# Side-chain swaps in a minibinder against protein LDOC1-like

The target is protein LDOC1-like from Bombina bombina.

Target sequence: MDPADLPTVVYNLSQRVDQLSQGLRELQIQNDNLKAIIKDSTPEPQVSLPEKFSGDRSTYRQFKNACNLLFLMRPKTYNTERIKVMTVISFLRGEARTWADLLFENDEPVLGSLSGFLYLNEPSI

Starting binder: VSVSELEEMEKKLRILKRLLQELQEVNREIAASPGGPPTPELLERQEELFAEAQRVFREVEEMAQ

A model of the two together, with the target as the first chain:
Amino acid sequence: MDPADLPTVVYNLSQRVDQLSQGLRELQIQNDNLKAIIKDSTPEPQVSLPEKFSGDRSTYRQFKNACNLLFLMRPKTYNTERIKVMTVISFLRGEARTWADLLFENDEPVLGSLSGFLYLNEPSI
Amino acid sequence: VSVSELEEMEKKLRILKRLLQELQEVNREIAASPGGPPTPELLERQEELFAEAQRVFREVEEMAQ
Repeated sequence: MDPADLPTVVYNLSQRVDQLSQGLRELQIQNDNLKAIIKDSTPEPQVSLPEKFSGDRSTYRQFKNACNLLFLMRPKTYNTERIKVMTVISFLRGEARTWADLLFENDEPVLGSLSGFLYLNEPSI
Repeated sequence: VSVSELEEMEKKLRILKRLLQELQEVNREIAASPGGPPTPELLERQEELFAEAQRVFREVEEMAQ
């Protein structure tokens, strides 16, 4: 770095710090506003979240039913197939989660279909 | 202030800018939720991005004193 450039570099960094500080503050205000809107919106029913699923085939039917109940009771929140699939994945642990992470890494088309995703994730008896 | 400190600060500011851009995108997705509340997954990601952005910003502030 040329020593003659040092005052300019320091000035530019100071300006960037100020701009990013303001940006963070604005996003924090926006976040607070979004949380207030969410709290005041006409809500769908609260439904108990499914227990996490790690691949145990003896509990898969209960897990699938709990997920389907969540989507049935809150259709506005879970209004696309992609959102439903992402939600199911958020409840996965262990080997089931490892498998789902591979699908994300490969951007698999099955992530757009709840029924297709559940079929592939169905443990055999 | 050293050249290496300025380079490290610049790196952290680039990271912070990316985090704020990602956070802005997540906020747009939350605001676009159709008629219902956003998913818990999306809200959790928002909180994680805010926490990391605040941590990086504190690191920059410490370097600037």

Every structure here, and every gain, loss or lack of change, is computed rather than measured.

## V3I + E10A

V3I + E10A is predicted to be harmless, and the starting binder remains the current lead. Binder I3 rests against target M1 just as valine does. A10 gives up the glutamate's salt bridge to target R16 and most of its contact with target L13, which suggests that the bridge is dispensable.

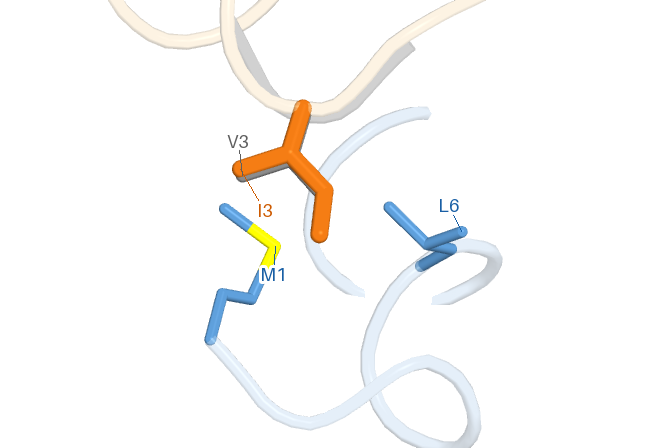
V3I near target M1 and L6, with the old binder overlaid on the new pose, the old side chain gray, the new one orange and target residues blue. Each close-up shows one of several predicted models, with close polar atoms joined by dashes; some don't hold up in repeat predictions, and the text doesn't count them.

## L6A + A64M

The calculation favors L6A + A64M, which becomes the current lead. Shortened to alanine, binder position 6 leaves target L6, V10 and L13 for M1. On the second helix, M64 reaches target S14 and V17, where alanine has no lasting contact. The binder shifts, bringing its V1 to target V10, its V3 to target P3 and its E7 into a hydrogen bond with the target M1 backbone. The longer side chain and the new pose may both contribute.

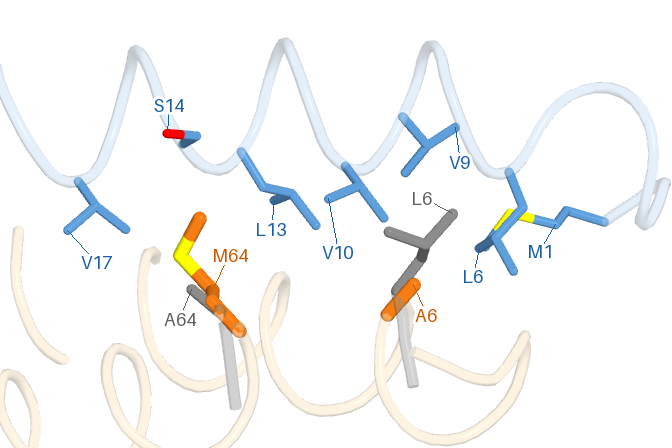
L6A + A64M with target M1, L6, V10, L13, S14 and V17, the old binder overlaid on the new pose.

## L23Y + Q54K

L23Y + Q54K is strongly disfavored by the calculation and is dropped. In the current lead, binder L23 lies against target L27, while Q54 only grazes target L24 and Q28. The candidate cannot be placed reliably, so its contacts are unknown. A bulky tyrosine may crowd the interface, though the lysine could also be responsible.

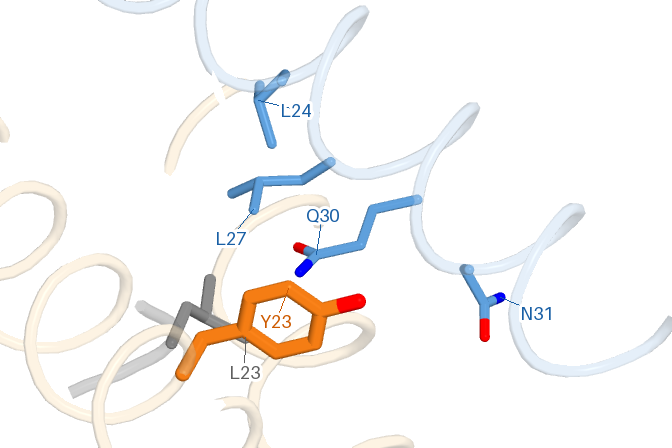
L23Y with target L24, L27, Q30 and N31.

## L20V + L23R

With L20V + L23R, the design is predicted to bind far more weakly, and the current lead stands. Binder L20 normally meets target L20, L24 and L27, and binder L23 shares the last of these. No dependable pose emerges for the candidate. Shortening one leucine and replacing the other with a charged residue plausibly spoils the match to this nonpolar patch.

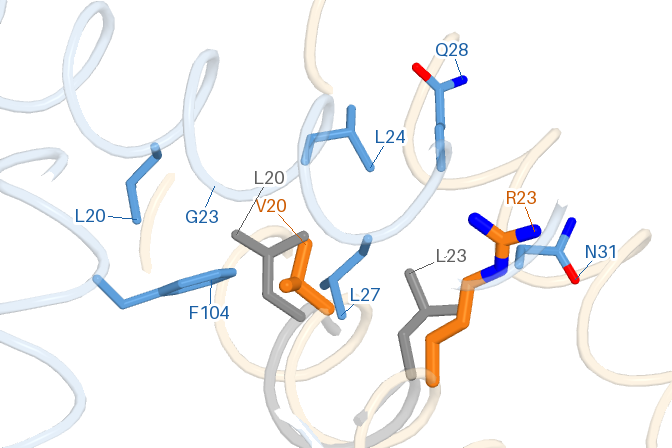
L20V + L23R overlaid on the earlier pose, with target residues including L20, G23, L24 and L27.

## L23I + R28N + A31L

L23I + R28N + A31L is computed to be neutral and is not kept. Binder I23 preserves the contact with target L27. N28 hydrogen-bonds to target Y78 and S90, replacing an arginine that sits near the like-charged target K52. L31 touches target L34, R74, T77 and Y78 but lacks the alanine's backbone hydrogen bond to R74. Losses elsewhere, including binder I30 against target L34, may offset the gains.

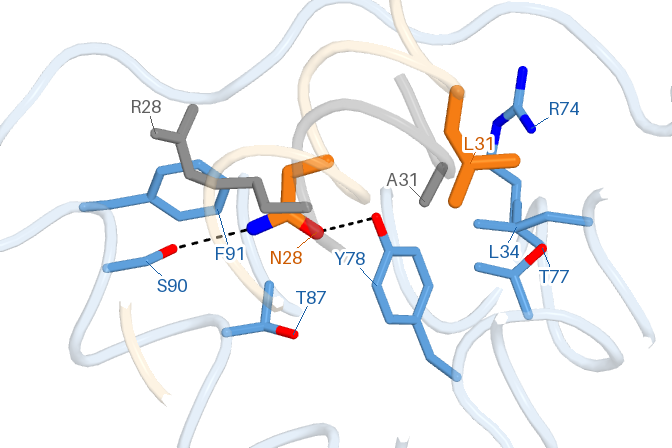
R28N + A31L with target L34, R74, T77, Y78, S90 and F91.

## V1P + L23N

V1P + L23N is predicted to bind more tightly and takes over as the current lead. Both positions keep their partners, P1 against target V10 and N23 against target L27. Nearby, binder N27 gains a hydrogen bond to target N31, while some packing disappears, including binder L20 against target L20. A small amide may suit the polar surroundings of target N31, but its effect cannot be separated from the proline's.

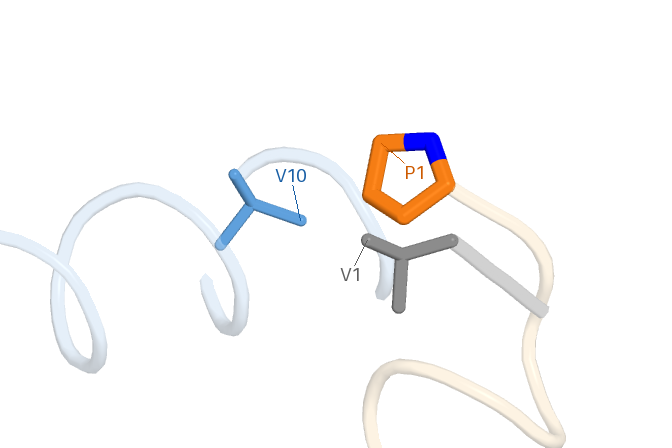
V1P beside target V10.

## N23S + F50L

The pair N23S + F50L is predicted to be harmful and is set aside. Binder S23 scarcely reaches target L27. L50 touches target N31 in place of the L24, L27 and Q28 surface covered by phenylalanine, and binder Q46 loses its hold on target N31. The smaller side chains probably leave the middle of the interface less well filled.

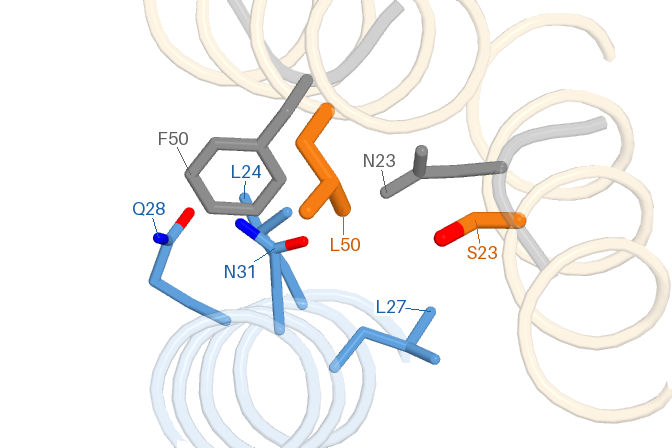
N23S + F50L with target L24, L27, Q28 and N31.

## P38D + Q46R + V60F

P38D + Q46R + V60F is computed to be unfavorable, so the current lead is unchanged. In the binder's loop, D38 loses the proline's contact with target I38. R46 keeps the hydrogen bond to target N31. F60 settles against target V17, but binder M64 loses that same partner, so the ring may merely displace a useful contact. No single swap can be blamed.

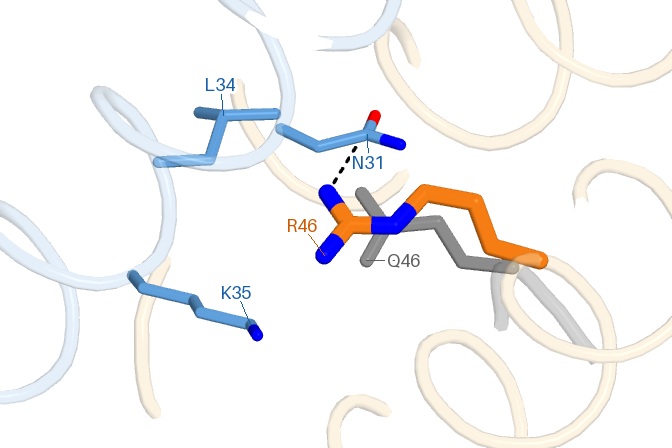
Q46R with target N31, L34 and K35.

## R14N + L20M

R14N + L20M is predicted to be helpful, making this candidate the current lead. Binder N14 hydrogen-bonds to target R16, replacing an arginine that only brushes it and shares its charge. M20 keeps the leucine's contacts with target G23, L24 and L27 and adds target L20. Less repulsion and a longer, flexible side chain may outweigh the losses: binder E10's salt bridge to target R16 and binder K17's packing against target L20.

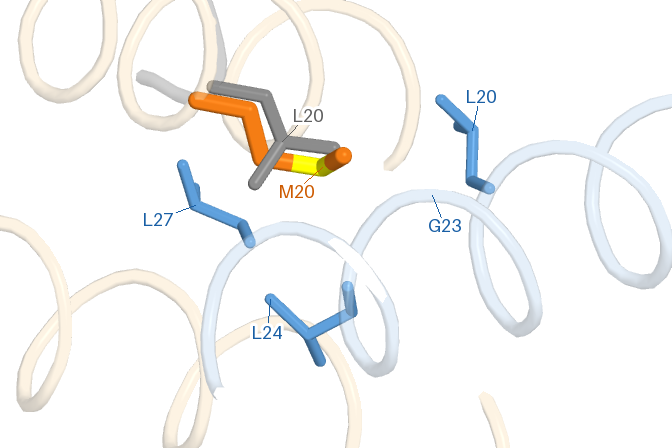
L20M with target L20, G23, L24 and L27.

## K11R + K17E + Q24A

The calculation is indifferent to K11R + K17E + Q24A, and the swaps are not carried forward. Binder E17 forms a salt bridge with target R16, and the pose moves. Position 11 stays clear of the target, while position 24 skims target L27 with either side chain. The contacts do not explain why the new charge pair brings no net gain.

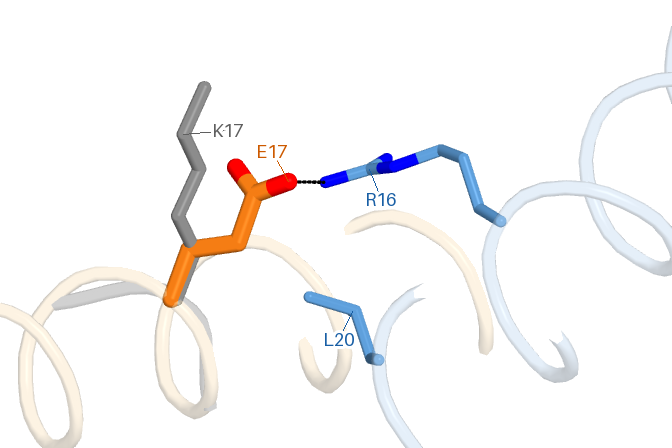
K17E with target R16 and L20, the old binder overlaid on the new pose.

## P38I + F50Q

P38I + F50Q is predicted to be harmless, leaving the current lead in place. Binder position 38 lets go of target I38, which binder I30 and T39 pick up. Q50 loses the ring's contacts with target L24 and L27, keeps Q28 and hydrogen-bonds to target N31. That bond may compensate for lost packing in a way that leucine at this position cannot.

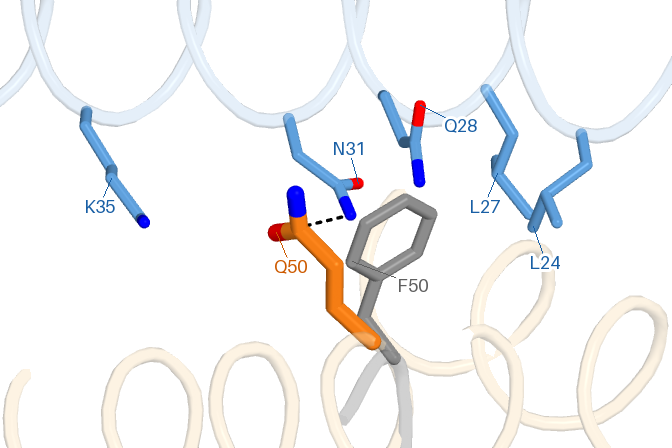
F50Q with target L24, L27, Q28, N31 and K35.

## I30Y + E47D

The calculation disfavors I30Y + E47D, and neither swap is kept. Binder Y30 still meets target L34, and D47 retains the salt bridge to target K35. The pose shifts, perhaps to accommodate a larger ring or a shorter acid, but the contacts themselves offer no clear cause.

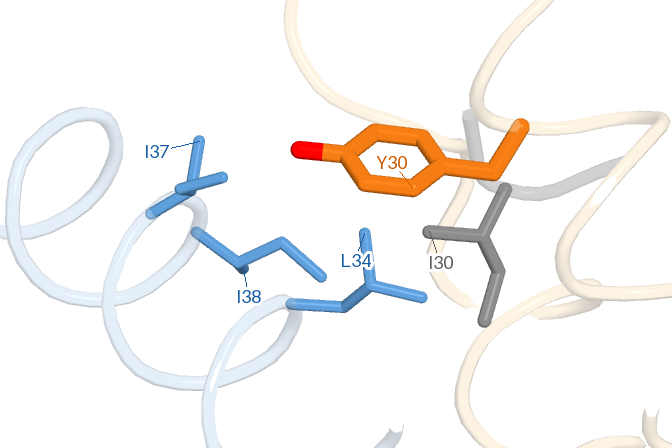
I30Y with target L34, I37 and I38.

## L13R + F57Q

L13R + F57Q is computed to be highly unfavorable and is discarded. In the current lead, binder L13 lies against target R16, V17 and L20, and F57 covers target V17, S21 and L24. The candidate has no trustworthy pose. A likely reading is that both swaps strip nonpolar cover from the target helix, with the arginine also bringing positive charge toward target R16.

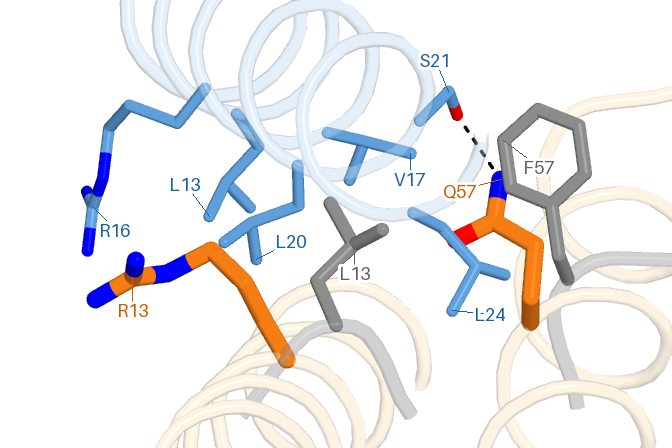
L13R + F57Q with target L13, R16, V17, L20, S21 and L24.

## P1L + M20V

The candidate carrying P1L + M20V is predicted to bind more weakly and is not adopted. Binder L1 keeps the contact with target V10. V20 holds only target L27, losing L20, G23 and L24, and binder N23 loses the hydrogen bond it makes to target N31 in the current lead. Valine seems too short here, consistent with the earlier L20V candidate.

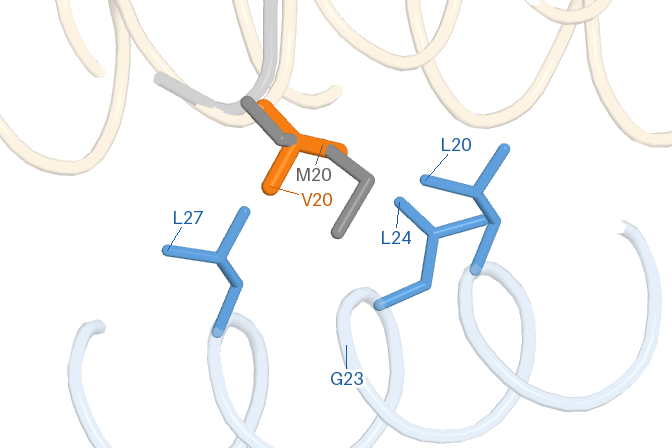
M20V with target L20, G23, L24 and L27.

## E7S + N23Q

E7S + N23Q is predicted to be harmful, so the current lead stays. Binder S7 loses the glutamate's packing against target M1 and its hydrogen bond to that residue's backbone. Q23 retains both the contact with target L27 and the bond to target N31. This points toward position 7, although the longer amide could carry its own cost.

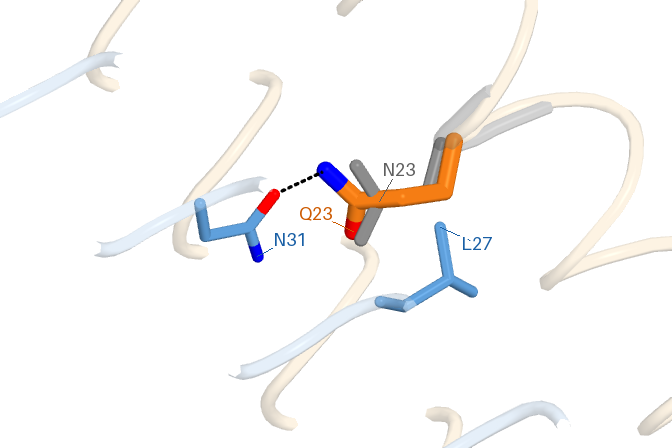
N23Q with target L27 and N31, the old binder overlaid on the new pose.

## E10D + Q46K

E10D + Q46K is disfavored by the calculation and goes no further. Binder D10 trades packing against target L13 for a salt bridge with target R16. K46 leaves target N31 to hydrogen-bond with Q30 and touch L34. Binder N23 and N27 both lose their bonds to target N31, a disruption that may outweigh the new packing elsewhere.

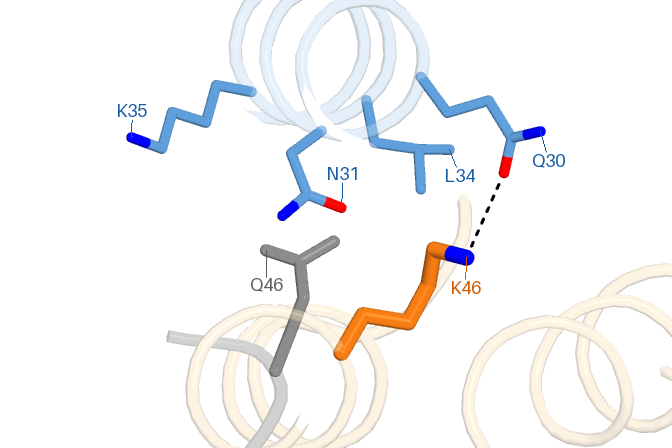
Q46K with target Q30, N31, L34 and K35.

## K17E + P34I + F57L

K17E + P34I + F57L is computed to be favorable and becomes the current lead. Binder E17 pairs with the charge of target R16 and leans on target L20. I34 reaches target I37, where proline has no stable contact. L57 keeps target S21 and L24 but releases V17, and binder I30 replaces binder P38 against target I38. Since K17E also appears in a neutral candidate, its salt bridge alone may not explain the gain.

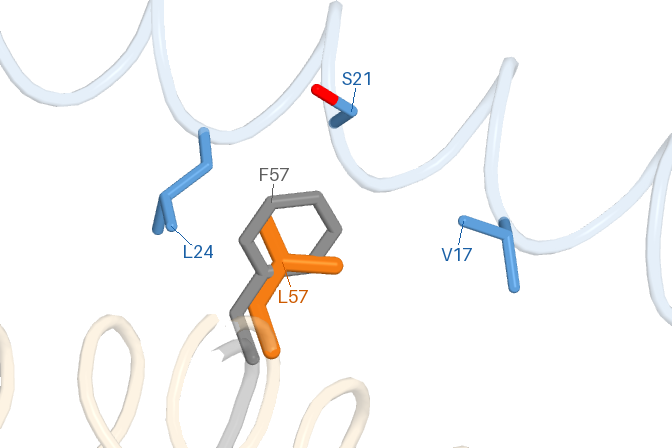
F57L with target V17, S21 and L24.

## V1P + L6A + R14N + K17E + L20M + L23N + P34I + F57L + A64M

Together, the retained swaps give the best design overall. It is predicted to bind far more tightly than the starting binder, and its interface is modelled with confidence.

Final binder: PSVSEAEEMEKKLNILERLMQENQEVNREIAASIGGPPTPELLERQEELFAEAQRVLREVEEMMQ

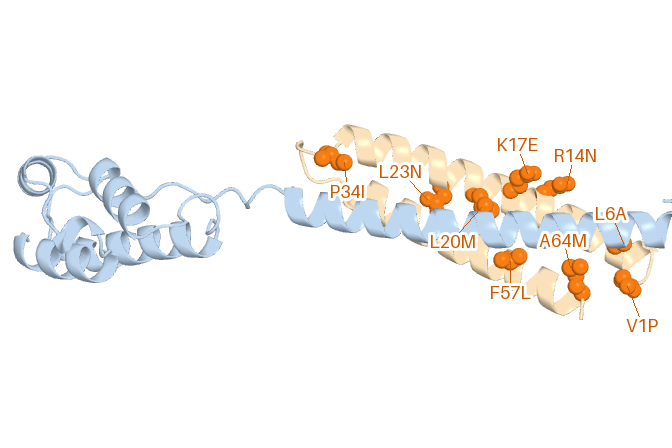
The final complex, with the target pale blue, the binder pale orange and side chains that differ from the start as orange spheres.

## What this target wants from a binder

The predictions favor a nonpolar stripe along the target helix. Binder L13, L16, M20, F50 and L57 cover its middle, from target V17 through L20 and L24 to L27. Binder M64 extends the cover to target S14, while I30 and I34 meet target L34, I37 and I38.

Polar residues are favored where they find partners: binder E7 at the target M1 backbone, N14 and E17 at target R16, and the amides N23, N27 and Q46 around target Q30 and N31. Glutamine appears tolerated at binder position 50, where it also bonds to target N31.

Because the swaps come in groups, the warnings are inferences. On the binder, the predictions argue against valine at 20, serine at 7, aromatic bulk at 30, positive charge at 46, and exchanging N23 for serine or glutamine. The largest computed losses accompany tyrosine or arginine at 23, or charged and polar replacements at 13 and 57 together.